Mutating a minibinder against an OsmC family protein

The target is an OsmC family protein from Streptomyces cinereospinus.

Target sequence: MTHTGELLGTSTVRVTSAPGRAKLVELPLTPAQVPMGVRDEVARHYQFTDGQFEPMATTLDYLVGAAVACMTGSFGGRLGAIGQNTSNGELTAEGTGSLVVDQGVIRVKAIHVAYTLALDEQVDEAKARRAHDTHARYCPVARSIGACIELTSDLTLRSTS

Starting binder sequence: GMLTKEEVLEEIMEFLKPYVKEQVKELKKMGVNVENVSIMDVVYVVADEVEEEIDEILERQDPDDPDGYLTFEDVIDELKDELVDLVEEYLNQ

All structures and changes in binding described here are computed predictions, unconfirmed by measurement.

Problem 1. After D41E/V45F/E49D, is the binder predicted to hold the target more or less avidly?

Solution. Apparently neither, so the starting design remains the running best. In the binder's second helix, Glu41 preserves the salt bridge to target Arg78, and Asp49 forms one with target Arg130. Phe45 leaves target Ala81 and reaches Lys127, Arg130 and Ala131. Losses, including binder Asp48's hydrogen bond to target Thr134, may offset these gains.

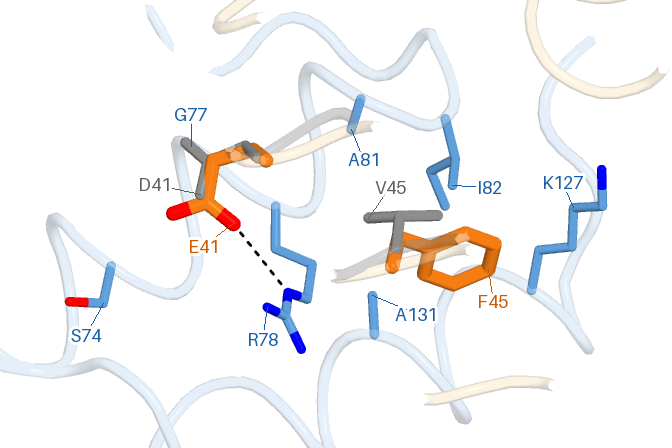
V45F and D41E near target Arg78, Ala81, Ile82 and Lys127, with old side chains gray, new ones orange and target residues blue. Here and below, any dashes link polar atoms that lie close in one sampled model; a bond that most other predictions lack is treated as absent in the text.

Problem 2. Does A47V improve predicted binding?

Solution. No, it makes modelled binding worse. Neither side chain at this second-helix position steadily touches the target, but binder Asp41 and Glu73 lose their salt bridges to target Arg78 and Arg137. Valine suits helices less well than alanine and may act indirectly.

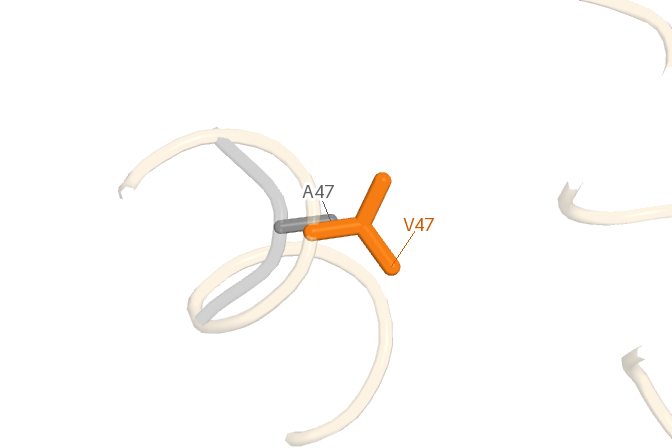
A47V, with no target residue close enough to draw.

Problem 3. Tell me whether the N33D/M40L/I76L variant gains or loses predicted affinity.

Solution. Neither; computed affinity is about unchanged. Binder positions 33 and 40 stay out of contact. Leu76, in the third helix, now rests against target Tyr138, perhaps balancing the loss of binder Glu73's salt bridge to target Arg137.

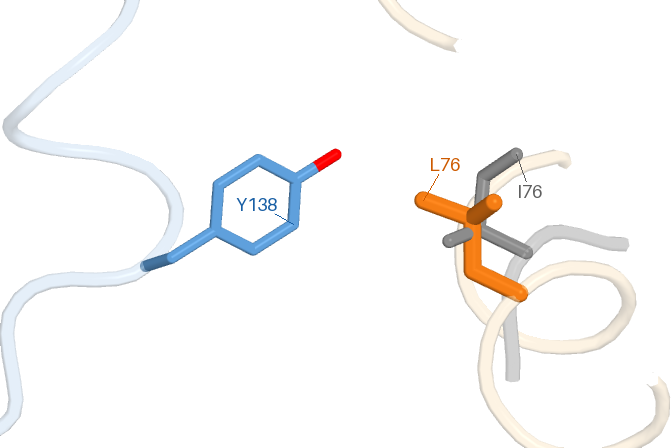
I76L beside target Tyr138.

Problem 4. With F72M, is binding expected to be tighter or looser?

Solution. Predicted binding looks much the same. Binder Phe72, in the third helix, lies against target Arg137, whereas methionine only grazes Arg137 and Tyr138. New packing between binder Glu73 and target Tyr138 may compensate.

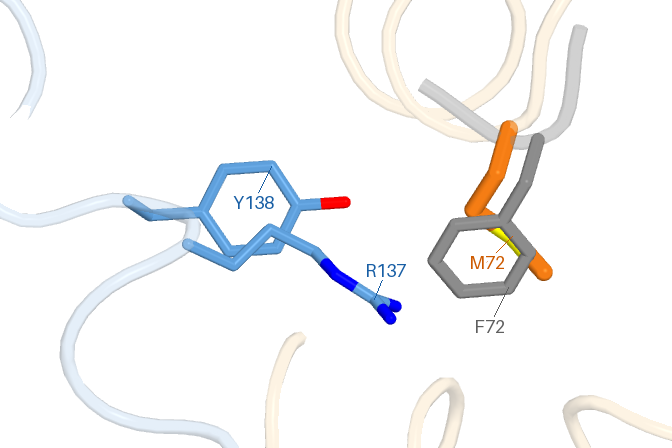
F72M beside target Arg137 and Tyr138.

Problem 5. Does Q61L improve modelled binding?

Solution. No, it is roughly neutral. This binder loop position makes no lasting target contact as either glutamine or leucine.

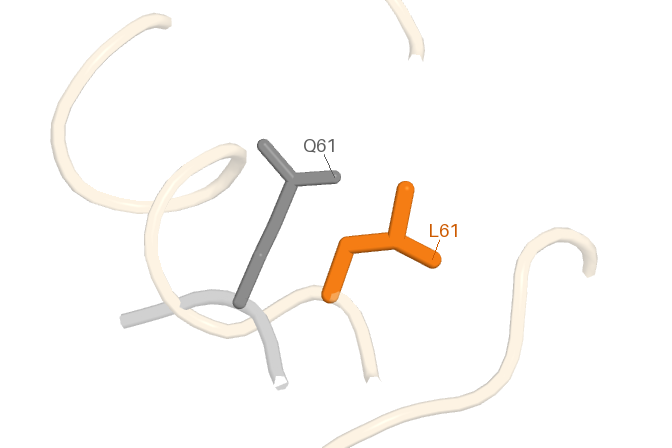
Q61L, with no target residue in drawing range.

Problem 6. Does the D41L/V42S/D77T variant gain or lose computed affinity?

Solution. It is predicted to lose a great deal, and cannot be reliably placed on the target. Previously, binder Asp41 pairs with target Arg78, Val42 touches target Ala81, and Asp77 hydrogen-bonds to target Thr4. Removing the charge pair and making a nonpolar contact polar are plausible causes, but no mutation is isolated.

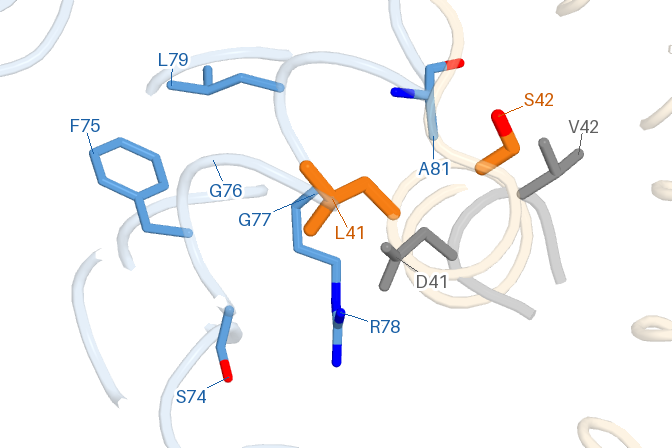
D41L and V42S laid onto the earlier design's pose, near target Gly77, Arg78 and Ala81.

Problem 7. After V42F/F72R, does the modelled binder bind more or less avidly?

Solution. Less avidly, by prediction. Binder Phe42 still meets target Ala81, but its bulk may explain why binder Gln23 loses its hydrogen bond to that residue's backbone. Arg72 gives up the packing against target Arg137, possibly because like charges repel.

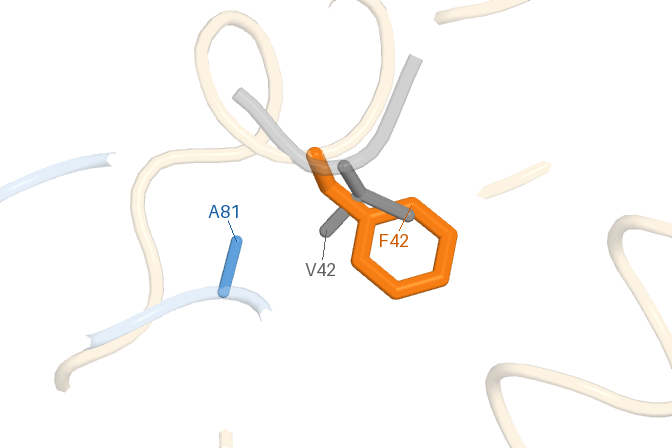
V42F beside target Ala81.

Problem 8. Does K25E/E49Q improve predicted binding?

Solution. Yes, and both mutations enter the running best. Binder Glu49 only brushes target Lys127 and Arg130, while neutral Gln49 settles against Lys127, suggesting that packing matters more here than opposite charge. Position 25 has no steady target contact, although it could still contribute.

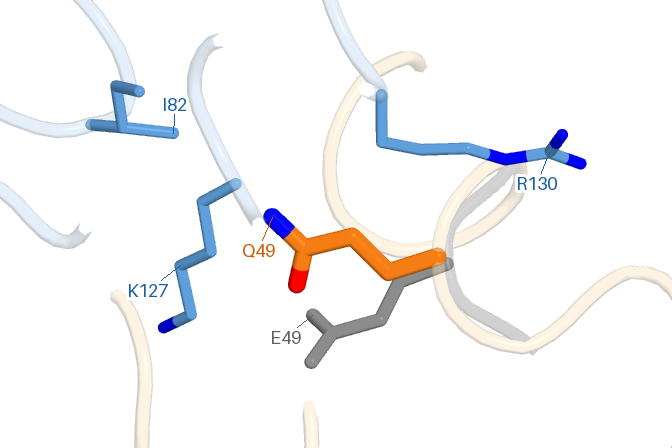
E49Q near target Ile82, Lys127 and Arg130.

Problem 9. Tell me whether Q49W raises or lowers expected affinity.

Solution. Expected affinity rises, and Trp49 is carried forward. Where glutamine meets only target Lys127, tryptophan spans Ala126, Lys127 and Arg130. Its broad ring probably suits the alanine methyl and the long hydrocarbon stems of lysine and arginine. Binder Asp48 and Asp77 also gain hydrogen bonds to target Tyr138 and Thr4, respectively.

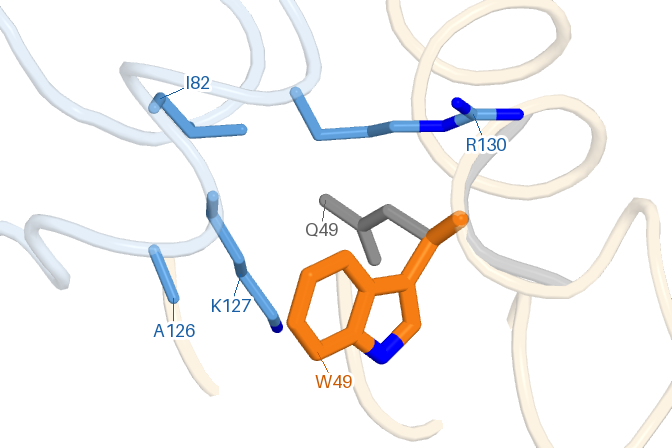
Q49W near target Ala126, Lys127 and Arg130.

Problem 10. After K17R/E89K, is predicted binding stronger or weaker?

Solution. Apparently neither, and the running best stands. These positions, in the binder's first and third helices, lack steady target contacts before and after.

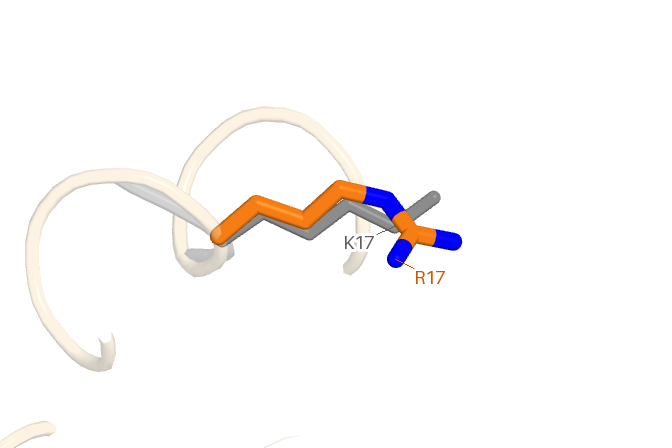
K17R, with no target residue near enough to show.

Problem 11. Does V32I/V45S improve computed binding?

Solution. No, the prediction worsens. Binder Val45 nestles against target Arg78, Ala81 and Ile82, which small, polar serine scarcely reaches, and binder Asp41 loses its salt bridge to Arg78. These losses probably outweigh the closer contact of binder loop residue Ile32 with target Gly83.

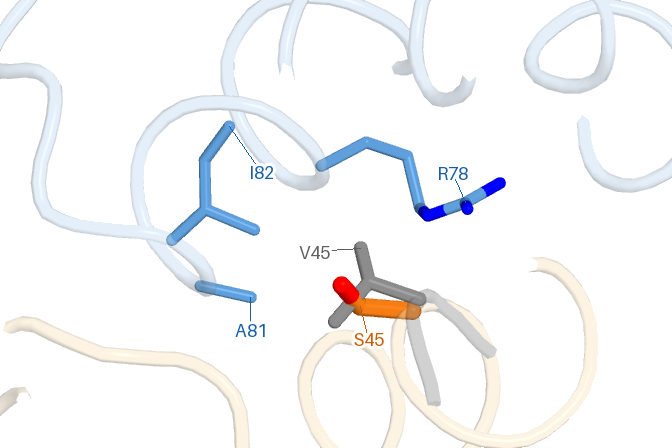
V45S near target Arg78, Ala81 and Ile82.

Problem 12. Does the M2L/W49E/I76L variant gain or lose predicted affinity?

Solution. Predicted affinity falls sharply, and no dependable bound arrangement emerges. Removing binder Trp49 from target Ala126, Lys127 and Arg130 is the likeliest cause, since binder Met2 has no steady contact and I76L appears in an earlier neutral trial.

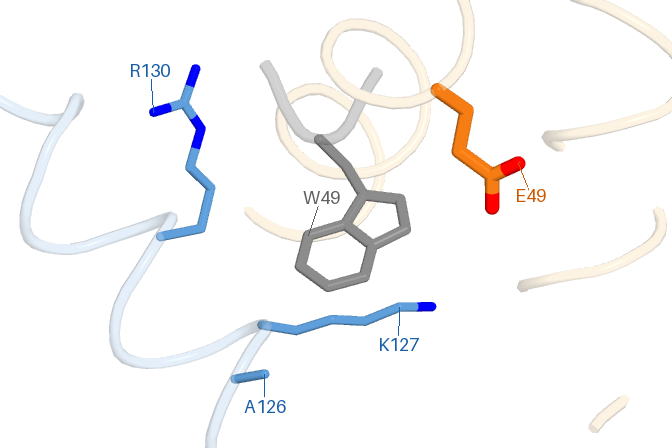
W49E laid onto the earlier design's pose, near target Ala126, Lys127 and Arg130.

Problem 13. After L27W/V42Q, is the binder expected to bind more or less avidly?

Solution. Far less avidly, the prediction suggests. In the binder's first helix, Leu27 covers target Ala81 and Ile82; tryptophan loses Ile82 but hydrogen-bonds to the Gly80 backbone. Binder Gln42 still touches Ala81, while binder Gln23 loses its hydrogen bond to target Lys127. Two larger side chains may crowd this patch.

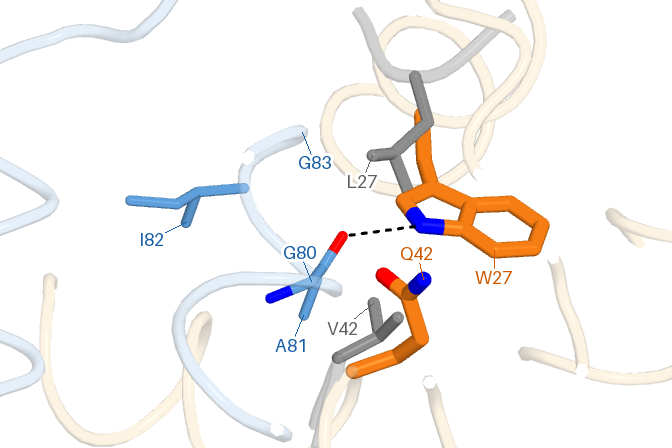
L27W and V42Q near target Gly80, Ala81, Ile82 and Gly83.

Problem 14. Does V32P/D77E/D81S improve modelled binding?

Solution. No, modelled binding weakens. On the binder, Pro32 loses a faint contact with target Gly83, Glu77 lacks aspartate's hydrogen bond to target Thr4, and Ser81 retains little contact with target Met1. Several small losses may add up.

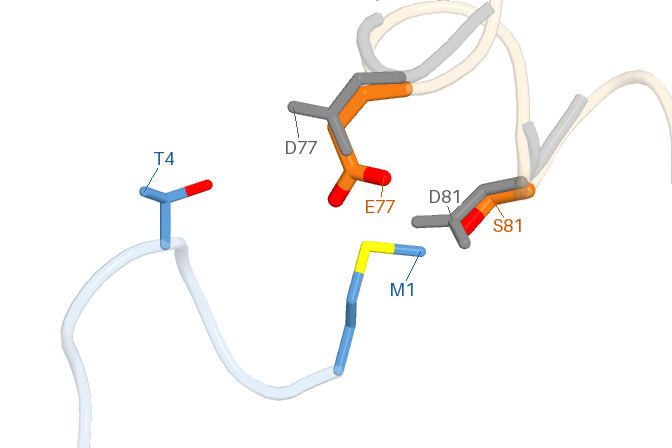
D77E and D81S near target Met1 and Thr4.

Problem 15. Tell me whether the V20I/F72Y/V84K variant gains or loses computed affinity.

Solution. It gains computed affinity and becomes the running best. Binder Tyr72 lies against target Arg137 as phenylalanine does, a common pairing of an aromatic ring with arginine. Positions 20 and 84 stay out of contact, and hydrogen bonds to target Tyr138 and Thr4 disappear, so the contacts do not explain the gain.

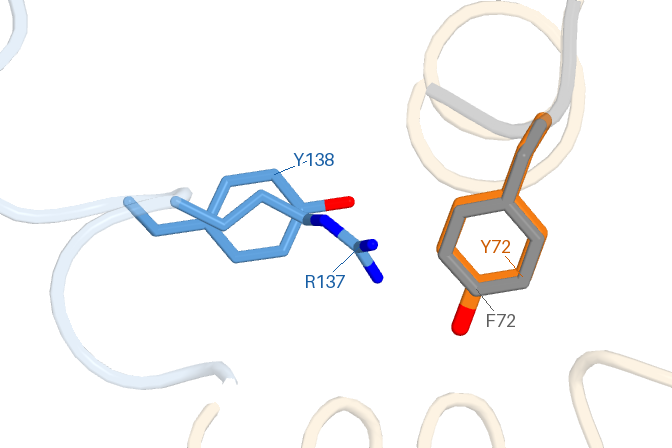
F72Y beside target Arg137 and Tyr138.

Problem 16. With I39P, is predicted binding tighter or looser?

Solution. Apparently neither, so proline is not kept. This second-helix position has no steady target contact either way. Binder Asp81 gains contact with target Met1, while binder Val37 loses contact with target Ala81.

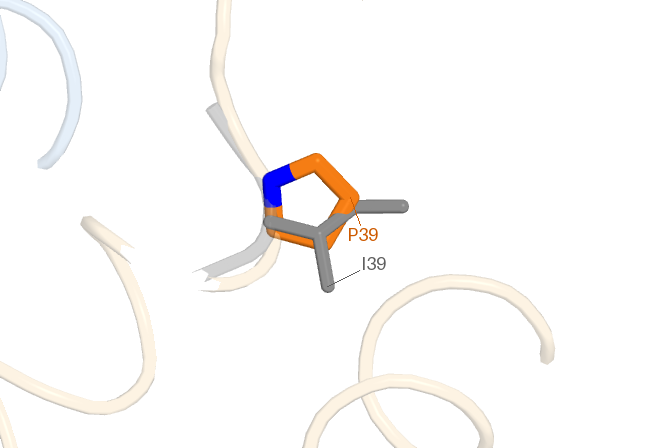
I39P, with no target residue close enough to draw.

Problem 17. Does L27F/D41E/I76A improve expected binding?

Solution. No, predicted binding is much worse, with no trustworthy placement on the target. D41E appears in an earlier neutral trial, so suspicion falls on the others. Phe27 may fit target Ala81 and Ile82 less well than leucine, and shrinking binder Ile76, which only skims target Tyr138, may loosen the binder's own fold.

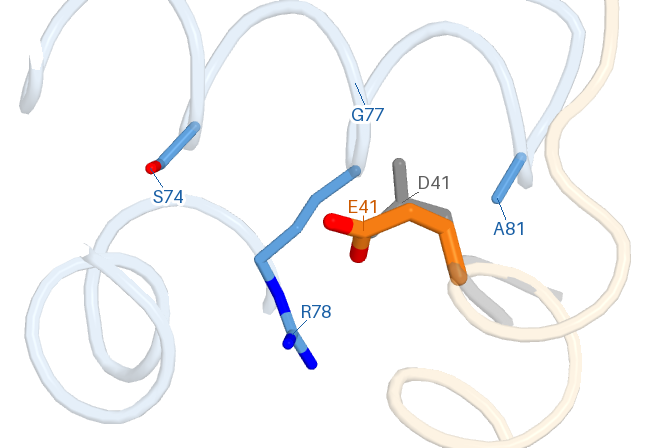
D41E near target Ser74, Gly77, Arg78 and Ala81.

The overall best design carries V20I/K25E/E49W/F72Y/V84K. It is predicted to be far better than the start, with a confidently modelled interface.

Final binder sequence: GMLTKEEVLEEIMEFLKPYIKEQVEELKKMGVNVENVSIMDVVYVVADWVEEEIDEILERQDPDDPDGYLTYEDVIDELKDELKDLVEEYLNQ

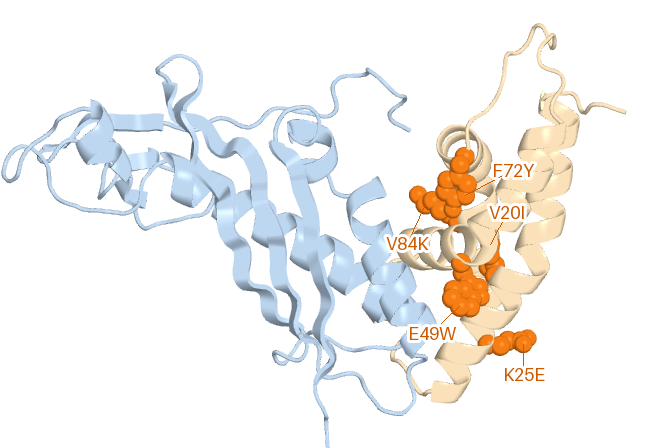
The final complex, with the target pale blue, the binder pale orange and side chains that differ from the start as orange spheres.

The predictions favor a large aromatic side chain at binder position 49, lying across target Ala126, Lys127 and Arg130; tryptophan here is the only improvement traced to a single mutation. Around target Ala81 and Ile82, they favor modest nonpolar residues, the binder's Leu27, Val37, Val42 and Val45, with Gln23 hydrogen-bonding to target Ala81 and Lys127. The binder's acidic Asp41, Asp48, Glu51 and Glu73 complement the target's cluster of Arg78, Arg130, Arg137 and Arg143, and binder Tyr72 rests against Arg137, although methionine is tolerated there in the starting design.

On the binder, the predictions argue against valine at 47. More tentatively, because these mutations come in groups, they also disfavor bulky rings at 27, replacing Val42, removing the charge at 41, serine at 45, returning to glutamate at 49 and arginine at 72.